Shaping a minibinder against sporulation protein YabP

The site on the bacterial sporulation protein YabP poses a mixed chemical problem. Oily side chains, which favor burial, lie beside charged groups and stretches of backbone, which need polar partners once water is displaced. A binder must accommodate both.

Target sequence: MGYEVTASTIHHVSMEDRRSLMVSGVEGVDVFDDTHIVLTTIQGVLTITGEGLRIEKLALDGGDLKVEGKIDTLCYEDSVDRSARGFLSRLFG

Starting binder, a helical miniprotein of 90 residues: SSELREILEAIKERVKEVDDSMELLKAMAALYNVLRLVAKEKDEEEKKEFVEIAKEVYSIIKEKEKELGIEDEVHRNVLKSIEKKLKELQ

This is the structural model for those sequences.
């Protein structure tokens, strides 16, 4: 059987009690630690801020992410620096 | 491009140094992001080189997961995503 679940073609965000966040349409994770998660999504770059943030589920081929923690903000940007220097700084700096 | 080679080599060296599951997951996410860029590389010879480096990183990641006893679903799913992307690029 060769059927596979295809990557999401929509960007959906759901949040329960500012503690559980589910996101679809994720193309990659650029930054994550206990206070910041930055995602490349099909609708732009999404920055999630909070406290005690943990990734509970991450399926990059399907574009799904589940975050647990205290959610403070969700902010979108339509463009991001894609240079190698910027990339390295975001991940290792 | 030379930038992609530099990034892949940096990830490879970083993975060798990691000693916990969260730092490994960060390196795995970085590898996946770079593979998305490698997929767009127009120079077929360079693309082949980058894929070979990425396969080396993938192998090191698997060794590290074994060494650190990592068996959780998050790491497993990200590793599968990397594997699938590598197969698509071969």
């Amino acid at each position: 059987m060769g059927y596979e679940v295809t990557a999401s073609t929509i960007h959906h965000v759901s949040m329960e009690d500012r503690r559980s966040l589910m996101v679809s349409g994720v193309e990659g994770v650029d930054v994550f630690d206990d206070t910041h998660i930055v995602l490349t999504t099909i609708q732009g770059v999404l920055t999630i801020t909070g406290e005690g943030l943990r990734i509970e589920k991450l399926a990059l081929d399907g574009g799904d992410l589940k975050v647990e923690g205290k959610i403070d903000t969700l902010c979108y940007e339509d463009s991001v620096d894609r240079s190698a220097r910027g990339f390295l700084s975001r991940l290792f700096g | 491009s030379s930038e992609l080679r530099e990034i892949l080599e940096a990830i490879k060296e970083r993975v060798k140094e990691v000693d916990d599951s969260m730092e490994l997951l960060k390196a795995m996410a970085a590898l996946y992001n770079v593979l998305r860029l490698v997929a767009k590389e127009k120079d077929e010879e360079e693309k082949k080189e980058f894929v070979e480096i990425a396969k080396e990183v993938y192998s090191i990641i698997k060794e590290k997961e074994k060494e650190l006893g990592i068996e959780d679903e998050v790491h497993r799913n990200v590793l599968k995503s990397i594997e699938k992307k590598l197969k698509e690029l071969q």

All structures and outcomes here are computed predictions about the interface, not measurements. Each step mutates the working design, meaning the best binder so far, and is judged against it.

Step 1. With A to L at position 29, does the binder become less sticky toward the target?

Prediction: No, it is modelled as stickier. On the binder's second helix, alanine hardly reaches target V29 and F32, whereas leucine rests against both, probably burying more oily surface. Binder Y32 and S81 lose hydrogen bonds to the backbone of target L60, but binder V78 gains contact with that residue. The mutation enters the working design.

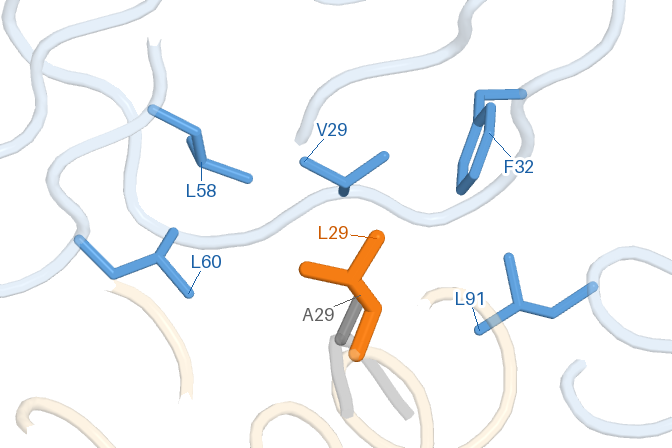
A to L at position 29 near target V29 and F32, with the old side chain gray, the new one orange and target residues blue. These views use one predicted model apiece and draw its polar contacts as dashes; the discussion ignores those that don't recur across predictions.

Step 2. Should S to N at position 81 be avoided?

Prediction: Yes, computed binding drops. Serine, on the fourth helix, hydrogen bonds to the backbone and side chain of target D61. Asparagine touches target L60 and D61 but makes neither bond, suggesting that its longer side chain misplaces the polar group. Serine stays.

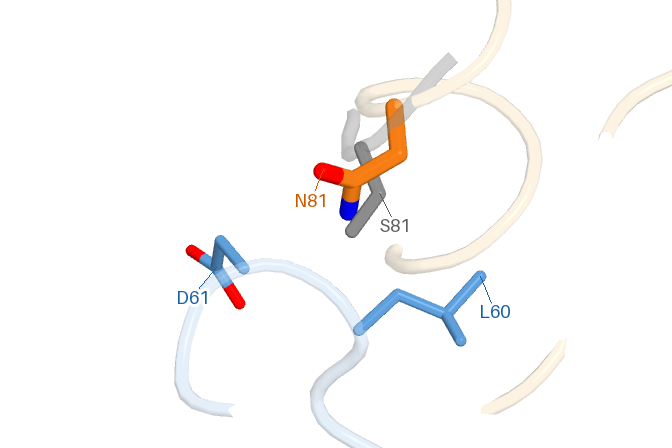
S to N at position 81 beside target L60 and D61.

Step 3. How would I to A at position 11 change the interaction with the target?

Prediction: It likely wouldn't change it. Isoleucine, on the first helix, lies against target L88 and F92, while alanine only grazes L88. The lost packing apparently counts for little. The working design is unchanged.

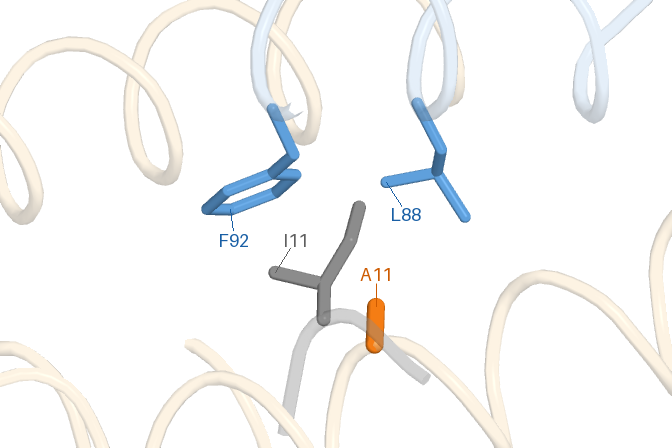
I to A at position 11 beside target L88 and F92.

Step 4. If I to E at position 7 and I to A at position 11 went into the binder, would the complex be more or less stable?

Prediction: More stable, as modelled. On the first helix, I7 offers only nonpolar contact with target A84 and L88. Glutamate lies along target A84, R85 and G86 and hydrogen bonds to the backbone of G86 and L88. Here a target loop turns into a helix, where free backbone NH groups typically welcome a carboxylate. Since A11 alone is neutral, E7 probably supplies the gain. Both mutations are kept.

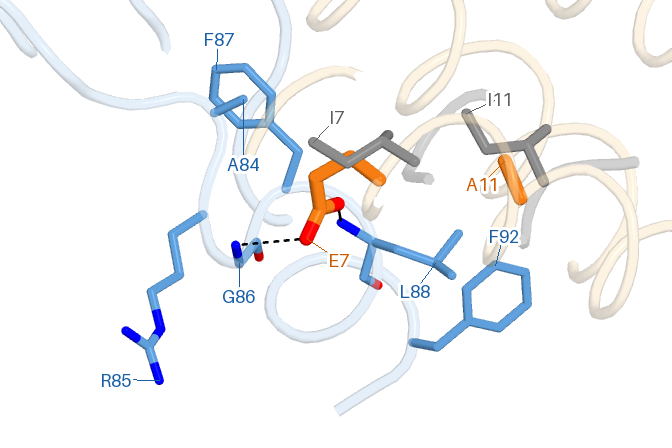
I to E at position 7 and I to A at position 11, with target A84 through L88 and F92.

Step 5. Consider R to V at position 14. Does it raise, lower, or preserve binding?

Prediction: It roughly preserves computed binding. Arginine, on the first helix, touches target L88 and F92. Valine keeps only F92, which seems to be enough. The working design retains arginine.

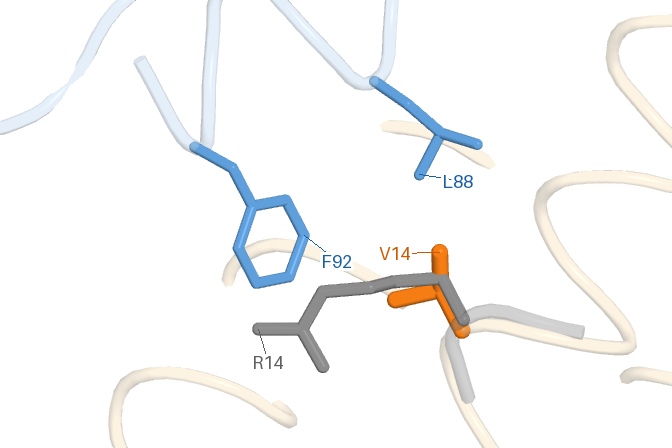
R to V at position 14 beside target L88 and F92.

Step 6. With E to W at position 23, A to V at position 27 and V to W at position 74, does the binder become less sticky?

Prediction: Yes, it is expected to be far less sticky. Binder positions 23 and 27, on the second helix, contact target F92 before and after. On the fourth helix, W74 trades valine's contact with target K57 for R54, I55 and E56, adding backbone hydrogen bonds, while binder V78 loses target L60. The added bulk may disturb the fit, but no single mutation can be blamed. None is kept.

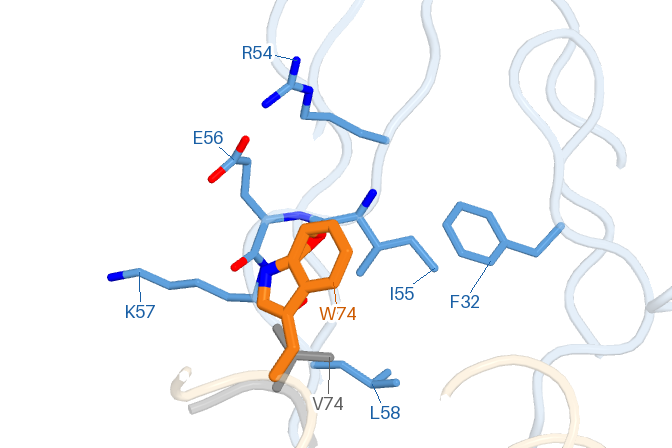
V to W at position 74, with target F32 and R54 through L58.

Step 7. Should E to G at position 3 with V to F at position 74 be avoided?

Prediction: Yes, modelled binding falls. Glycine removes the first helix's hydrogen bond to target S83. Phenylalanine spreads across target I55 through L58, yet binder V78 again loses target L60. Either mutation could be responsible, and both are dropped.

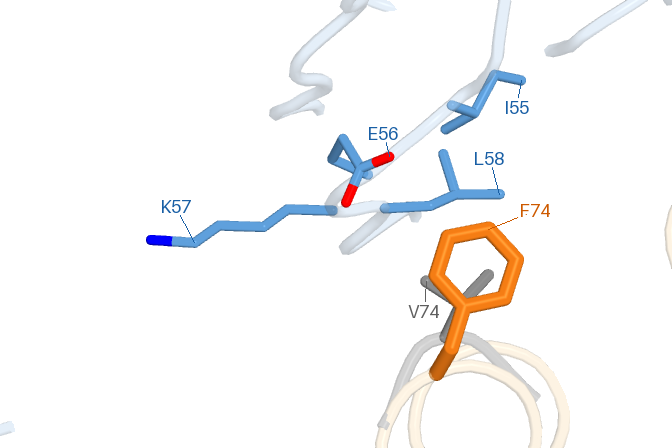
V to F at position 74 beside target I55 through L58.

Step 8. How would L to I at position 29 change the interaction?

Prediction: It is expected to weaken it. Isoleucine keeps leucine's contacts with target V29, F32 and L91 and adds L58, so the contacts do not explain the loss. Branching close to the backbone may fit this spot less comfortably. Leucine stays.

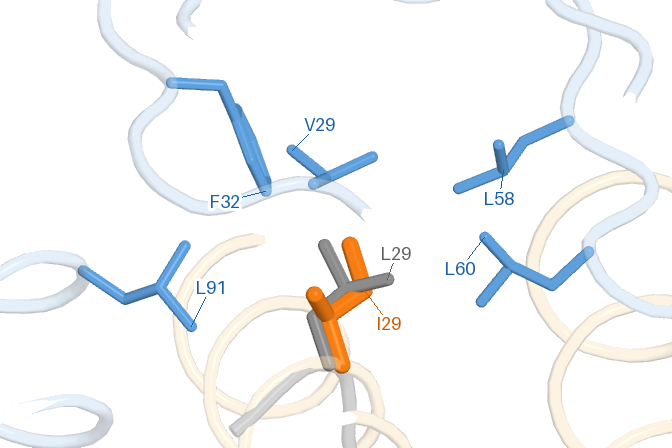
L to I at position 29 among target V29, F32, L58 and L91.

Step 9. If R to I at position 36 went into the binder, would the complex be more or less stable?

Prediction: Less stable, as computed. From the second helix, arginine forms a salt bridge with target E27 and hydrogen bonds to its backbone. Isoleucine can do neither and merely brushes target E27 and R82, which likely explains the decline. Arginine stays.

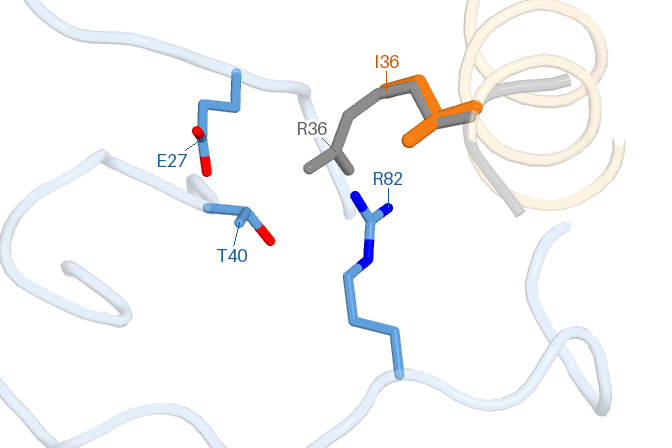
R to I at position 36 near target E27, T40 and R82.

Step 10. Consider K to Y at position 26 with R to Y at position 36. Does the pair raise, lower, or preserve binding?

Prediction: It lowers expected binding sharply. In the working design, K26 on the second helix lies against target F32, L91 and F92 and bonds to the L91 backbone, while binder R36 pairs with target E27. The variant cannot be placed reliably on the target, so its contacts are unknown. Rigid, neutral rings may substitute poorly for flexible, charged chains. Neither is kept.

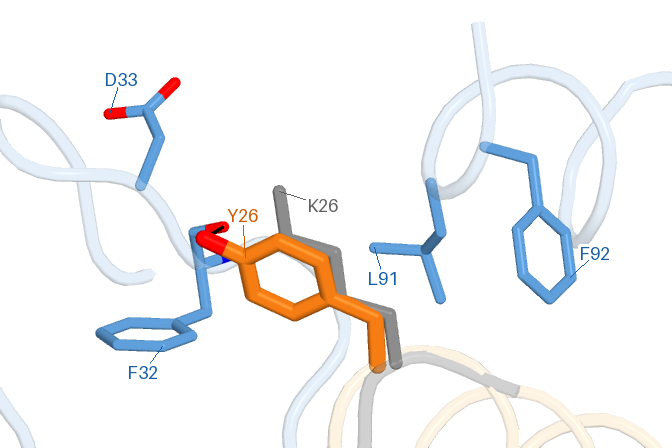
K to Y at position 26 near target F32, D33, L91 and F92.

Step 11. With L to K at position 29 and L to F at position 37, does the binder become less sticky?

Prediction: Yes, it is modelled as much less sticky. Binder L29 occupies an oily patch, and L37, further along the second helix, touches target A84 and F87. No dependable bound arrangement emerges for the variant. Burying lysine's charge is a plausible cost, though phenylalanine may contribute. Both are discarded.

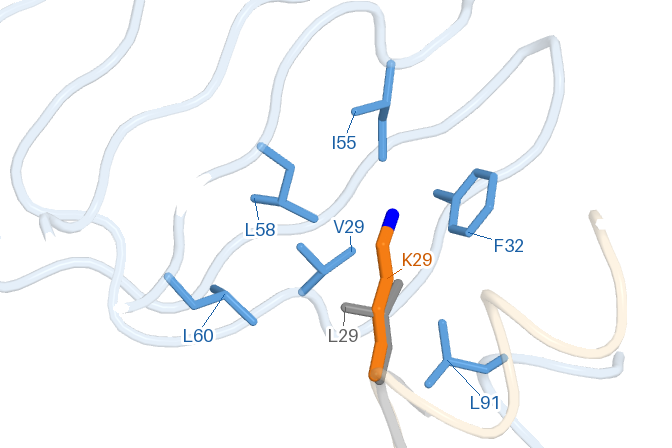
L to K at position 29, laid onto the earlier design's pose, near target V29, F32, L58 and L91.

Step 12. Should the combination of V to I at position 34, L to A at position 37 and K to R at position 84 be avoided?

Prediction: No, it boosts computed binding. On the second helix, I34 and A37 both maintain contact with target F87, although alanine gives up target A84. Binder position 84, on the fourth helix, only skims target D61 with either residue. Redistributing bulk around target F87 may improve the fit, but the contacts show no clear gain and no mutation is isolated. All three join the working design.

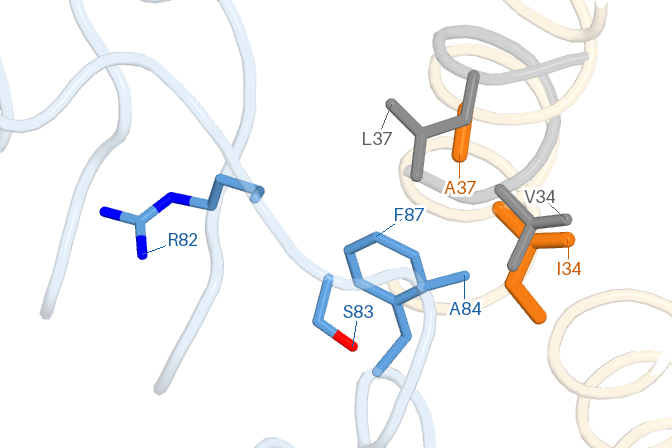
L to A at position 37 and V to I at position 34 near target A84 and F87.

Step 13. How would E to Q at position 23, L to P at position 25 and L to A at position 29 change the interaction?

Prediction: They are expected to weaken it greatly. Beforehand, binder E23 touches target F92, binder L25 grazes target F32, and binder L29 meets target V29 and L91. Afterward, the binder's placement is uncertain. Proline may distort the second helix, and alanine reverses the mutation of step 1. None carries forward.

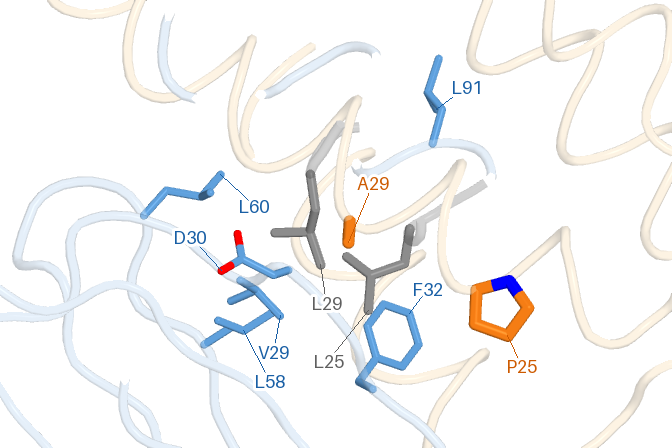
L to A at position 29 and L to P at position 25 near target V29, F32 and L91.

Step 14. If E to I at position 7 and L to S at position 29 went into the binder, would the complex be more or less stable?

Prediction: Far less stable, as modelled. Isoleucine touches target A84, R85 and L88 but cannot replace glutamate's hydrogen bonds to the backbone of target G86, F87 and L88. Serine bonds to the backbone of target V29 but gives up leucine's packing, and the binder shifts position. Both losses probably matter, and the working design stands.

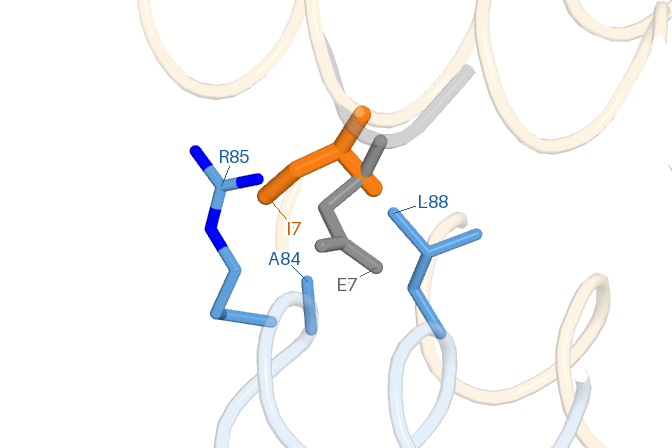
E to I at position 7, with the old binder laid onto the new pose, near target A84, R85 and L88.

Step 15. Consider R to K at position 14. Does it raise, lower, or preserve binding?

Prediction: Expected binding is about the same. Lysine, like arginine, lies against target L88 and F92. Together with the valine result, this suggests that some nonpolar contact suffices here, with or without a charge. Arginine remains.

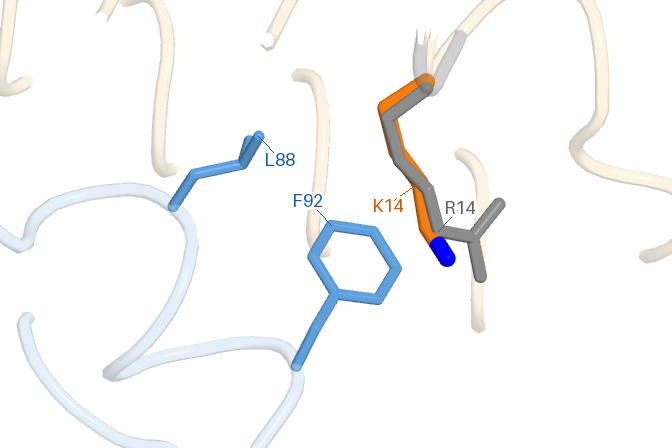
R to K at position 14 beside target L88 and F92.

Step 16. With E to M at position 23 and Y to V at position 32, does the binder become less sticky?

Prediction: Yes, it is computed to be less sticky. These second-helix positions still touch target F92 and L60, respectively. However, binder V78 loses target L60, and binder S81 loses its bond to the backbone of target D61. The tyrosine ring may support this region, though methionine's effect cannot be separated. Neither mutation is kept.

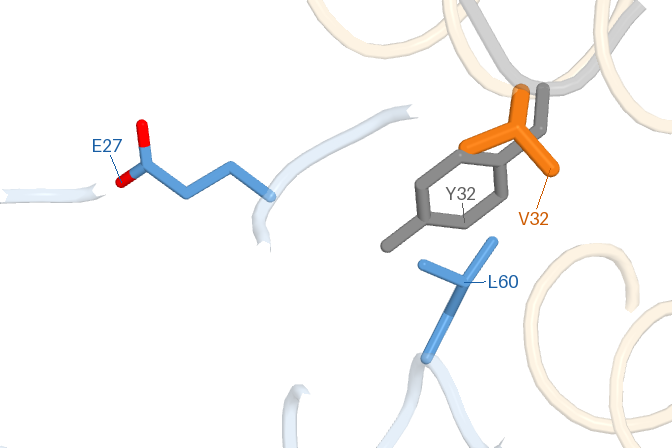
Y to V at position 32 near target E27 and L60.

Step 17. Should the combination of E to G at position 7, I to P at position 34 and R to P at position 36 be avoided?

Prediction: Yes, modelled binding drops steeply. Glycine forfeits the backbone bonds to target G86 through L88, and binder P36 loses the salt bridge to target E27. Binder P34 still touches target F87, but two prolines probably strain the second helix. All three are rejected.

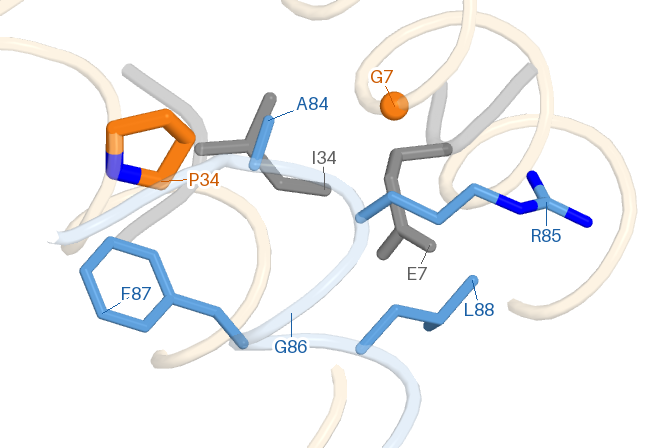
E to G at position 7 and I to P at position 34 beside target A84 through L88.

The best design overall is the one from step 12, which is predicted to bind far better than the start. It carries I to E at position 7, I to A at position 11, A to L at position 29, V to I at position 34, L to A at position 37 and K to R at position 84.

Final sequence: SSELREELEAAKERVKEVDDSMELLKAMLALYNILRAVAKEKDEEEKKEFVEIAKEVYSIIKEKEKELGIEDEVHRNVLKSIERKLKELQ

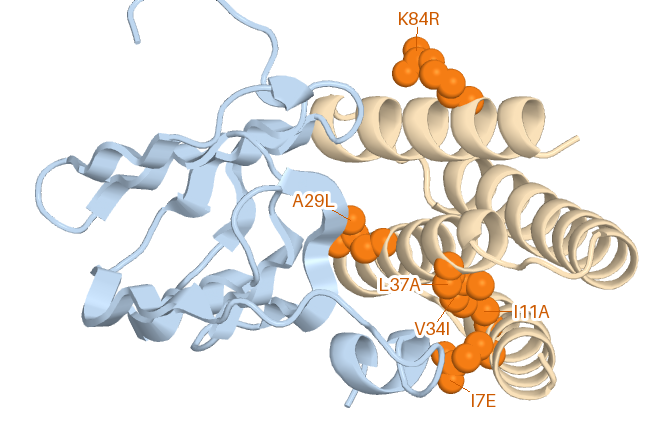
The final complex, with the target pale blue, the binder pale orange and side chains that differ from the start as orange spheres.

Against YabP, the predictions favor an oily center bordered by well-placed polar groups. At the center, binder position 29 prefers leucine, facing target V29 and L91, over alanine or isoleucine. Around it, they favor glutamate at 7 for the backbone of target G86 through L88, arginine at 36 for target E27, and a small serine at 81 for target D61.

With less certainty, because these mutations come in groups, they favor isoleucine at 34 and alanine at 37 against target F87, tyrosine at 32 against target L60, and a compact valine at 74. Binder positions 11 and 14 tolerate smaller side chains. The predictions argue against removing the polar anchors, and they suggest avoiding charged or polar residues at 29, aromatic bulk at 74 and proline within the second helix.